# Side-chain requirements of a minibinder for a DUF5615 protein

The binding site on the DUF5615 domain-containing protein from Chloroflexota posed a problem of mixed chemistry. Its loops and helices placed aliphatic and aromatic side chains beside exposed backbone, with acidic residues in one region and basic residues in another. A binder had to cover the nonpolar surface while compensating polar groups for the water they lost.

Target sequence: MAAVTTRLYIALYTDADVNGKLASQIRKHGYDAVSAYEVGNAGFDDGQQIEYAIQQERAILTHNAQDFEPLYEKYWNEGREHWGIIISDQMPIGEMLRRLLRLLDSVDSGEMRNGLRHLGEFK

Starting minibinder, 63 residues: DEREKRLFFRLYRELNLLNLAVQASGDEELRRTGAEIYERISAIIDEKYAEWKERVERAAAAQ

Predicted structure:
Amino acid sequence: MAAVTTRLYIALYTDADVNGKLASQIRKHGYDAVSAYEVGNAGFDDGQQIEYAIQQERAILTHNAQDFEPLYEKYWNEGREHWGIIISDQMPIGEMLRRLLRLLDSVDSGEMRNGLRHLGEFK
Amino acid sequence: DEREKRLFFRLYRELNLLNLAVQASGDEELRRTGAEIYERISAIIDEKYAEWKERVERAAAAQ
């Protein structure tokens, strides 16, 4: 079965370590985003977070490169598909928002699918 | 080309912003109708974008 996304925009899911207000700010700019806090997943471990994001057809944004880069490698090696992982350093929410909006306005969901991106690419 | 891609992104974003304004309404009927229109138009945009992207990628592969 072909698992090709038809949605142009990336749908975003922000991990619990990301400022909980970011998703609502992204939505105010016309993009699709939800946070772990908004859906009651703040207590999920990294595996539960990525599996929830996959089930919801969302790319996951996290500060936790240490855990998510190995998860990316694991999924790649297992042939397990996901909607993308976005790694960000800690930074003020305004700067995160600016970089994220640049990413969301230039990278379609198909380009993000199964990929790993660093938010530093979008300074 | 990149100009056409950005036009699709802008079109979709304007639709999303309009839907946000409609969904902020206190009028339940307006919200319901707006959601139906959003679903239909967003599906059309997704379909046309996919057709455009496939065409561009096929052309690039011929290089």

In the starting model, the binder's first helix ran from K5, beside target S106 and E111, to L20, against target K28. Its second helix supplied D46, Y49 and K53, which between them met target R7, L8 and D108. All structures and outcomes here were computed by prediction, and none was measured in an assay.

## K to R at position 5

When K to R at position 5 was modeled, the complex was destabilized. Arginine kept the lysine's hydrogen bond to the target S106 backbone and its salt bridge with E111, and also paired with D108. These contacts did not explain the decline, and the starting design was retained.

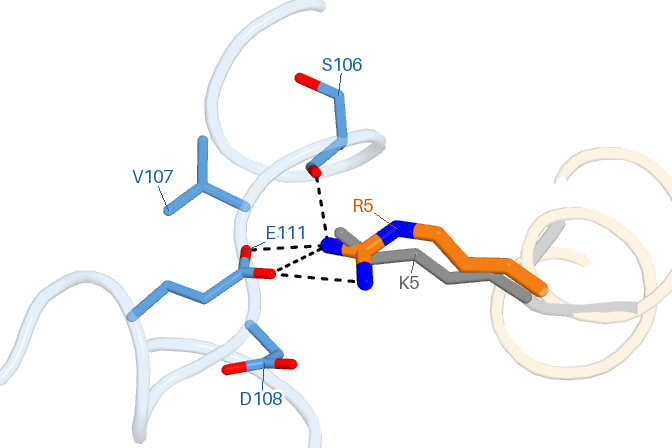
K to R at position 5, with the old side chain gray, the new one orange and target S106, V107, D108 and E111 blue. Each close-up shows one of several predicted models, with close polar atoms joined by dashes; only those that persist from model to model count as bonds in the text.

## K to R at position 5, R to M at 13, L to A at 15

With these mutations, predicted binding came out stronger than for the starting design. Binder R5 again reached target D108. Binder R13 had made a backbone hydrogen bond to target Y9 and a salt bridge with D105, whereas methionine lay against Y9, G30 and Y31, a patch that plausibly suited its flexible, nonpolar chain. Position 15 had no steady target contact before or after, and binder F9 lost touch with target V107.

Since R5 alone had been unfavorable, the gain presumably required M13, A15 or both. All three mutations were carried forward.

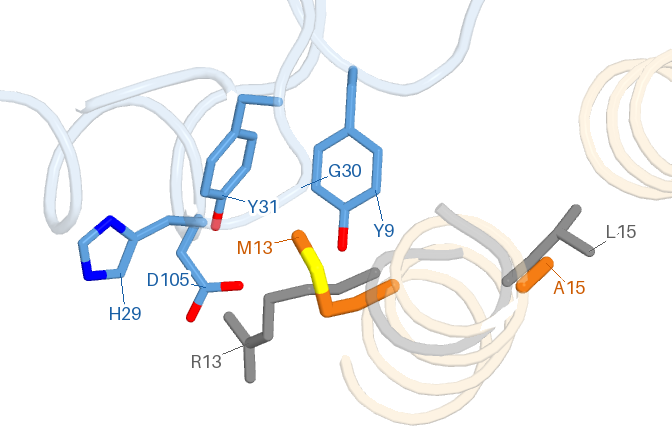
R to M at position 13 and L to A at 15, with target Y9, G30, Y31 and D105.

## R to Q at position 6, F to Y at 9

Following these mutations, predicted binding was greatly reduced, and the variant could not be placed reliably on the target. Binder R6 had engaged both the backbone and the carboxylate of target D105, while F9 had nestled among target L8, Y9, D105, S106 and D108. Either the lost charge or a hydroxyl forced into that space could have been responsible. Neither mutation was kept.

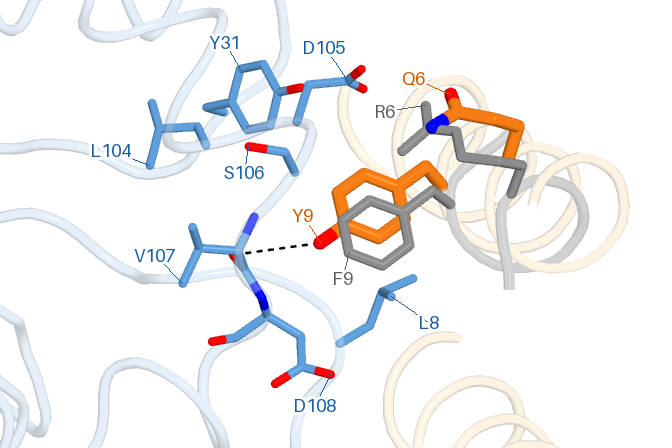
R to Q at position 6 and F to Y at 9, with target L8, Y31 and L104 through D108.

## E to L at position 47

Computed binding after this mutation was about the same as for the best design so far. The glutamate, on the second helix, had only grazed target T5, and leucine made no lasting contact, consistent with a peripheral position. E47 stayed in place.

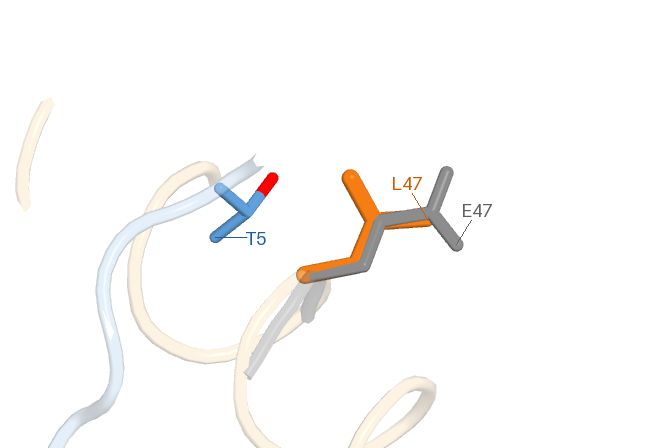
E to L at position 47, with target T5.

## F to M at position 9, N to L at 16

Under these mutations, the predicted interface became far weaker, with no dependable binding geometry. Methionine lacked the flat ring that binder F9 had set against target L8 and Y9, and a leucine side chain could not reproduce the hydrogen bond from N16 to the target G30 backbone. The effects could not be separated, and both mutations were discarded.

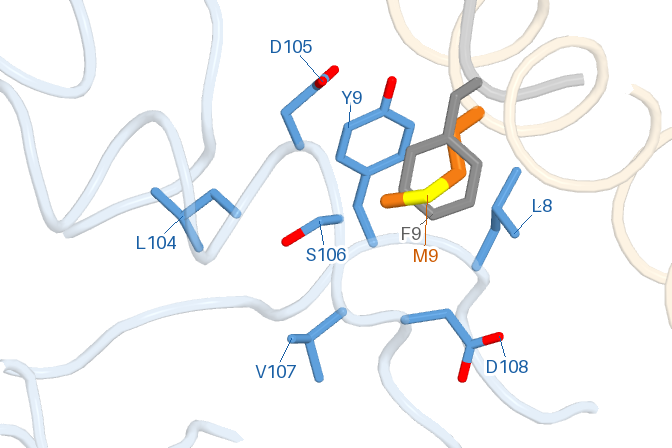
F to M at position 9, with target L8, Y9 and L104 through D108.

## F to G at position 9, D to I at 46, Y to F at 49

In predicted binding, this variant was far inferior to the best design so far and was dropped. Its placement was uncertain. Glycine removed the F9 ring and may have loosened the first helix. On the second helix, the mutations removed the polar groups of D46, which had hydrogen-bonded to the target L8 backbone, and Y49, which had bonded to target D108. Any of these losses could have mattered.

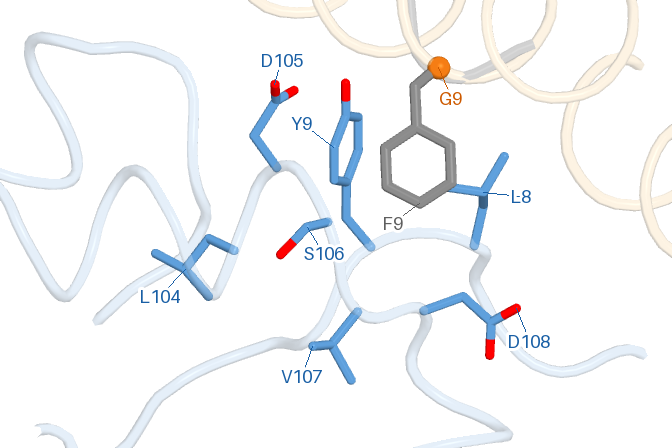
F to G at position 9, overlaid on the earlier design's pose, with target L8, Y9 and L104 through D108.

## R to K at position 5, Y to H at 12, M to R at 13

When this combination was modeled, the complex was destabilized. Binder K5 lacked the salt bridge to target D108, and H12 touched target Y9 but no longer L8. Binder R13 regained its backbone hydrogen bond to target Y9 and rested on Y9 and Y31, without covering G30. Renewed contacts of binder F9 with target V107 and binder L17 with target H29 apparently did not compensate. The variant was set aside without isolating a cause.

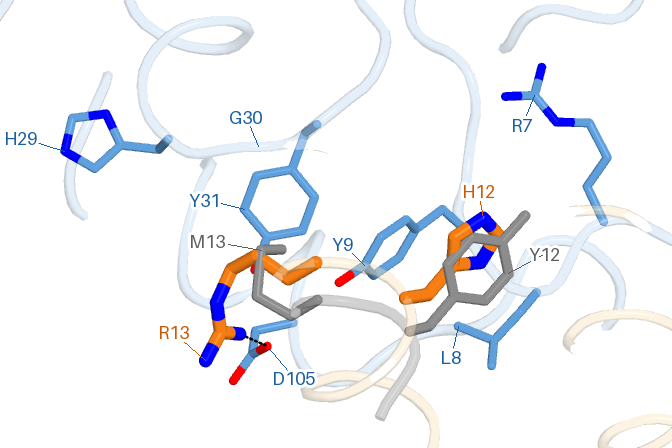
Y to H at position 12 and M to R at 13, with target L8, Y9, G30 and Y31.

## R to L at position 5, L to D at 17, D to T at 46

With these mutations, computed binding came out far weaker, and no credible complex emerged. Leucine could not replace the salt bridges from binder R5 to target D108 and E111. Aspartate put a charge where L17 had brushed target H29 and G30, and threonine may have missed the target L8 backbone that D46 had reached. None was kept.

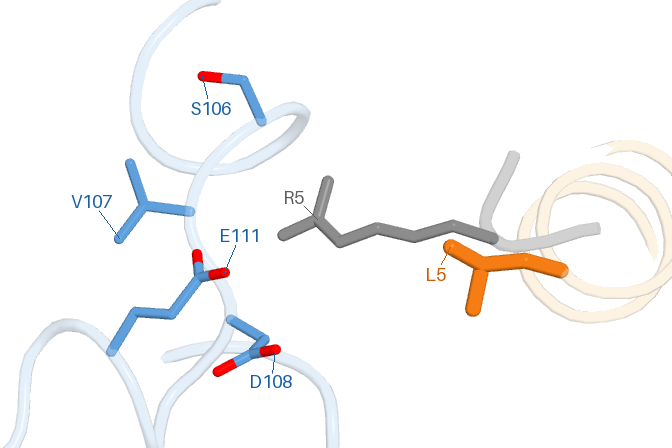
R to L at position 5, overlaid on the earlier design's pose, with target S106, D108 and E111.

## Y to E at position 38

Following this mutation, predicted binding fell sharply, and the binder's position became uncertain. Y38 had made only glancing contact with target R7, too little to explain the loss. Its ring may instead have supported the binder's own fold in a way that glutamate could not. Tyrosine was retained.

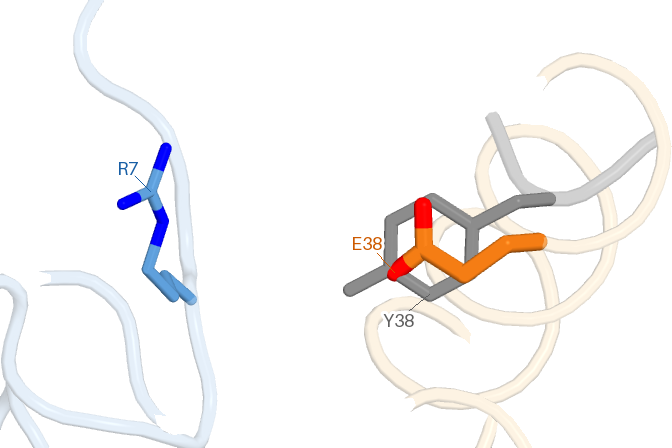
Y to E at position 38, with target R7.

## E to A at position 47

Modeled binding after this mutation was stronger. Alanine, like glutamate, scarcely reached target T5, but binder K53 gained a salt bridge with target E111. Removing the charge seemed an insufficient explanation, because leucine had brought no benefit. A small, helix-favoring residue may have let the second helix settle differently. A47 was carried forward.

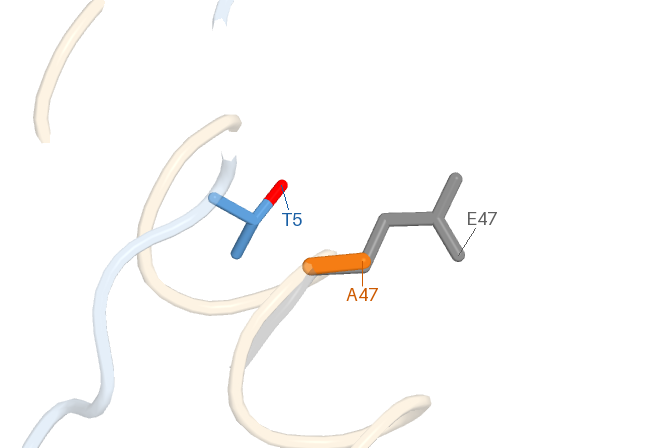
E to A at position 47, with target T5.

## L to G at position 20, D to E at 46

Under these mutations, the computed interface became much weaker and lost any well-defined arrangement. Glycine removed the side chain that had leaned on target K28. Glutamate preserved the charge of binder D46, but its extra length may have disturbed the fit against target R7 and the L8 backbone. The pair was rejected.

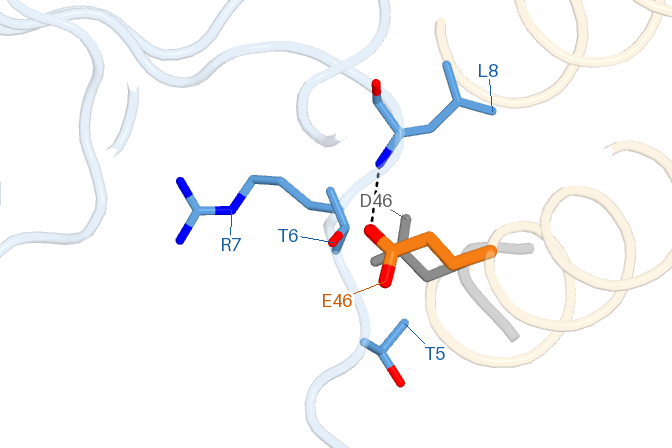
D to E at position 46, with target T5 through L8.

## N to V at position 16

This mutation was predicted to leave the binder far inferior to the best design so far, with no reliable placement. N16 had rested on target G30 and hydrogen-bonded to its backbone, which glycine leaves unusually accessible. Valine offered no polar side-chain group, and its branching is less suited to a helix, so both features may have contributed. Asparagine was retained.

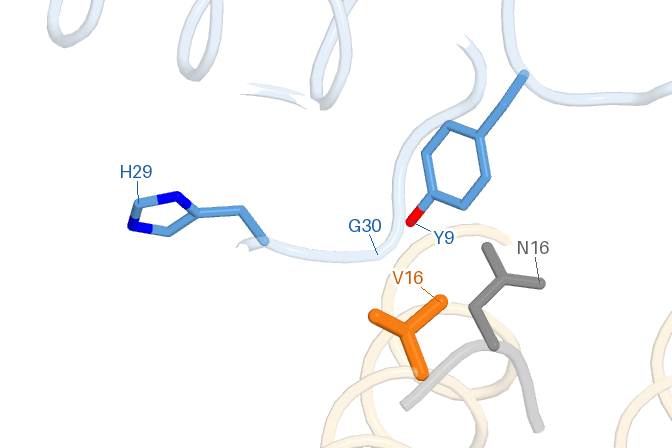
N to V at position 16, with target Y9, H29 and G30.

## M to L at position 13

When leucine was modeled here, the complex was destabilized. It met the same target residues as methionine, Y9, G30 and Y31, so the contacts did not explain the difference. The unbranched methionine, which was kept, perhaps conformed more closely to the tyrosine rings.

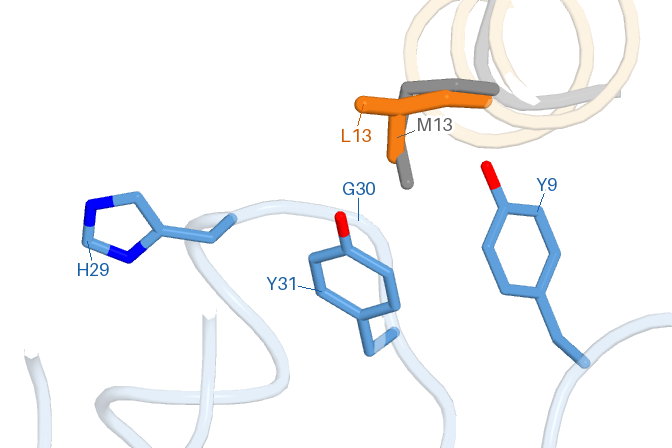
M to L at position 13, with target Y9, G30 and Y31.

## L to F at position 20

With this mutation, predicted binding came out far weaker than for the best design so far. Phenylalanine left target K28 for R27, G30 and Y31. Binder N16 gained contact with target Y9, and binder L17 with target G30. Binder R5 acquired a hydrogen bond to the target D105 backbone but lost its salt bridges to D108 and E111. The larger ring may therefore have shifted the helix, gaining packing at the expense of distant charge pairs. L20 was retained.

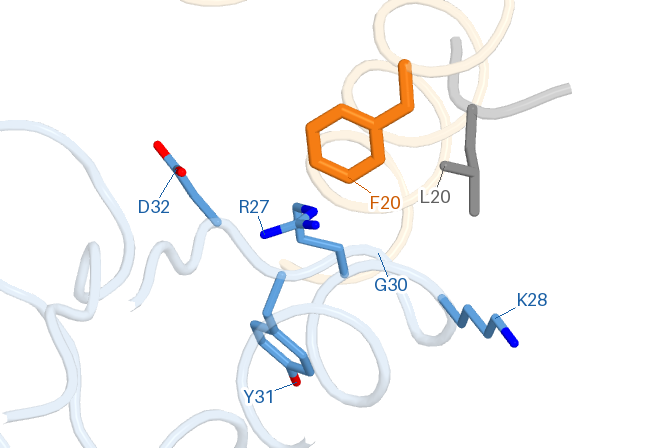
L to F at position 20, with target R27, K28, G30 and Y31.

## F to V at position 9, R to E at 10

Following these mutations, computed binding was greatly reduced, and no trustworthy complex was obtained. Valine was probably too short to span target L8, Y9, D105 and D108 as the ring had. Binder R10 had only skimmed target Y9, but reversing its charge near an acidic region could also have been costly. Both mutations were discarded.

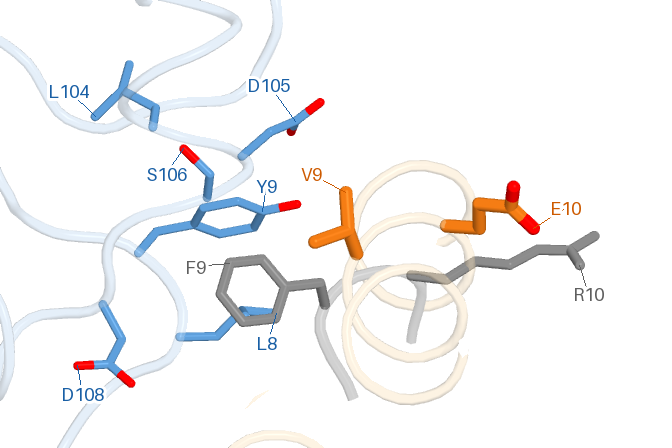
F to V at position 9 and R to E at 10, with target L8, Y9, D105 and D108.

## Y to H at position 12, I to L at 44

Predicted binding after these mutations was stronger, and both were carried forward. Binder H12 lay against target L8 and Y9 as tyrosine had, keeping the L8 contact missing from the earlier histidine variant. Position 44 had no steady target contact in either form, although leucine may have favored the second helix. The contacts did not account for the gain, and neither mutation could be credited alone.

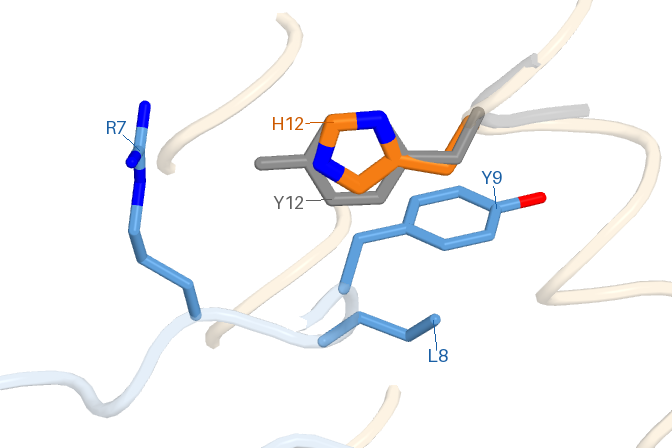
Y to H at position 12, with target R7, L8 and Y9.

## F to W at position 8, L to A at 17, A to S at 43

Under these mutations, the modeled interface became far weaker and its geometry uncertain. Binder F8 had lightly touched target L8, L17 had brushed target H29 and G30, and A43 had made no steady contact. Such marginal contacts did not explain the loss, which may have reflected disturbed packing within the binder. The variant was dropped.

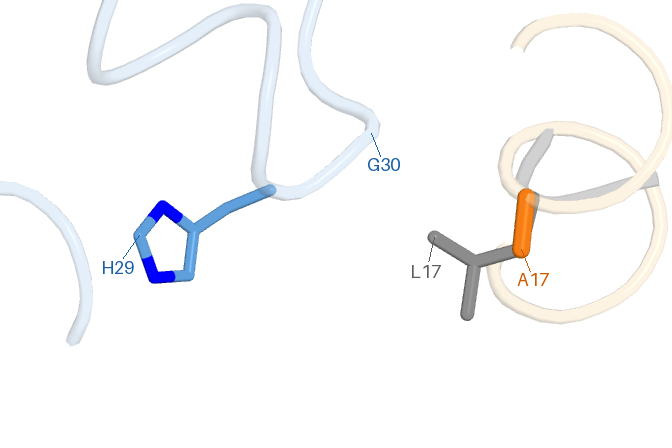
L to A at position 17, overlaid on the earlier design's pose, with target H29 and G30.

## R to Y at position 5, R to H at 6, D to H at 46

In computed binding, this variant was far inferior to the best design so far and lacked a dependable placement. Tyrosine and a largely neutral histidine were unlikely to sustain the arginines' salt bridges with target D105, D108 and E111. The binder also lost its carboxylate beside target R7 and L8. None of the mutations was kept.

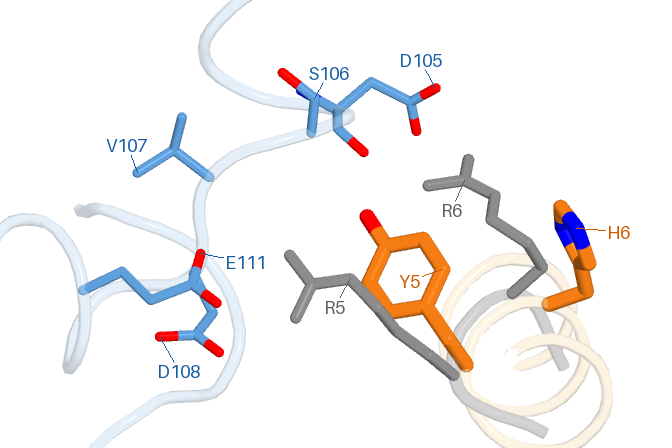
R to Y at position 5 and R to H at 6, overlaid on the earlier design's pose, with target D105, D108 and E111.

## F to Y at position 8

When this mutation was modeled, the complex was strongly destabilized. Both rings only grazed target L8, leaving the result unexplained by contacts. The added hydroxyl may have been poorly accommodated in nonpolar surroundings. F8 was retained.

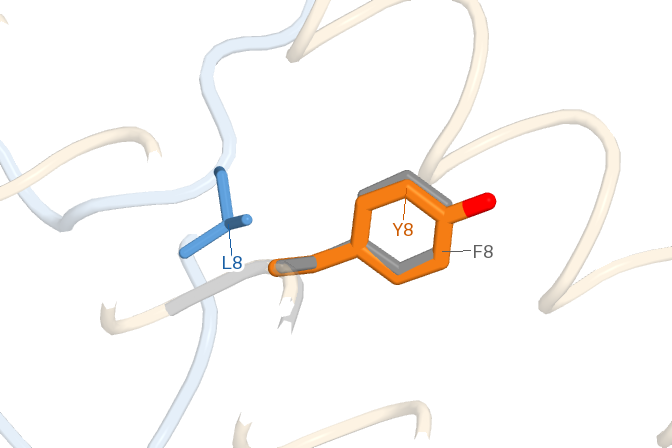
F to Y at position 8, with target L8.

## The resulting design and what the predictions favored

The best design overall arose from Y to H at position 12 and I to L at 44, and also carried R5, M13, A15 and A47. It was predicted to bind far better than the starting design, through a confidently modeled interface.

Final sequence: DERERRLFFRLHMEANLLNLAVQASGDEELRRTGAEIYERISALIDAKYAEWKERVERAAAAQ

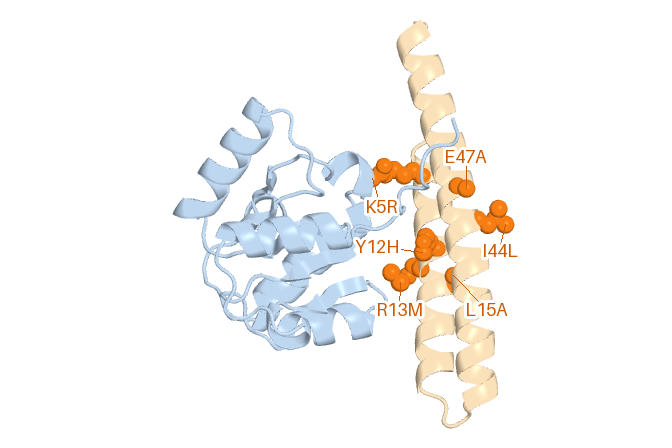
The whole final complex, with the target pale blue, the binder pale orange and side chains that differ from the start as orange spheres.

The predictions favored a first helix whose chemistry changed along its length to match the target. At one end, binder R5 and R6 paired with target D105, D108 and E111, although R5 was unfavorable when introduced alone. In the middle, binder F9 and a ring at position 12 covered target L8 and Y9, and methionine suited the target's Y9, G30 and Y31 patch better than leucine at position 13. Farther along, the favored residues were asparagine at 16, bonded to the target G30 backbone, and leucine at 20, against target K28. On the second helix, the best model had D46 at the target L8 backbone, Y49 and K53 engaging the target's acidic region, and a small alanine at 47.

Single mutations argued against valine at binder position 16, phenylalanine at 20, tyrosine at 8 and glutamate at 38, the last two despite minimal target contact. Every variant that replaced F9 or D46 also fared far worse, though always alongside other mutations. The predictions thus favored preserving these close fits and the aromatic residues at their margins, and avoiding added bulk that gains contacts while displacing the existing charge pairs.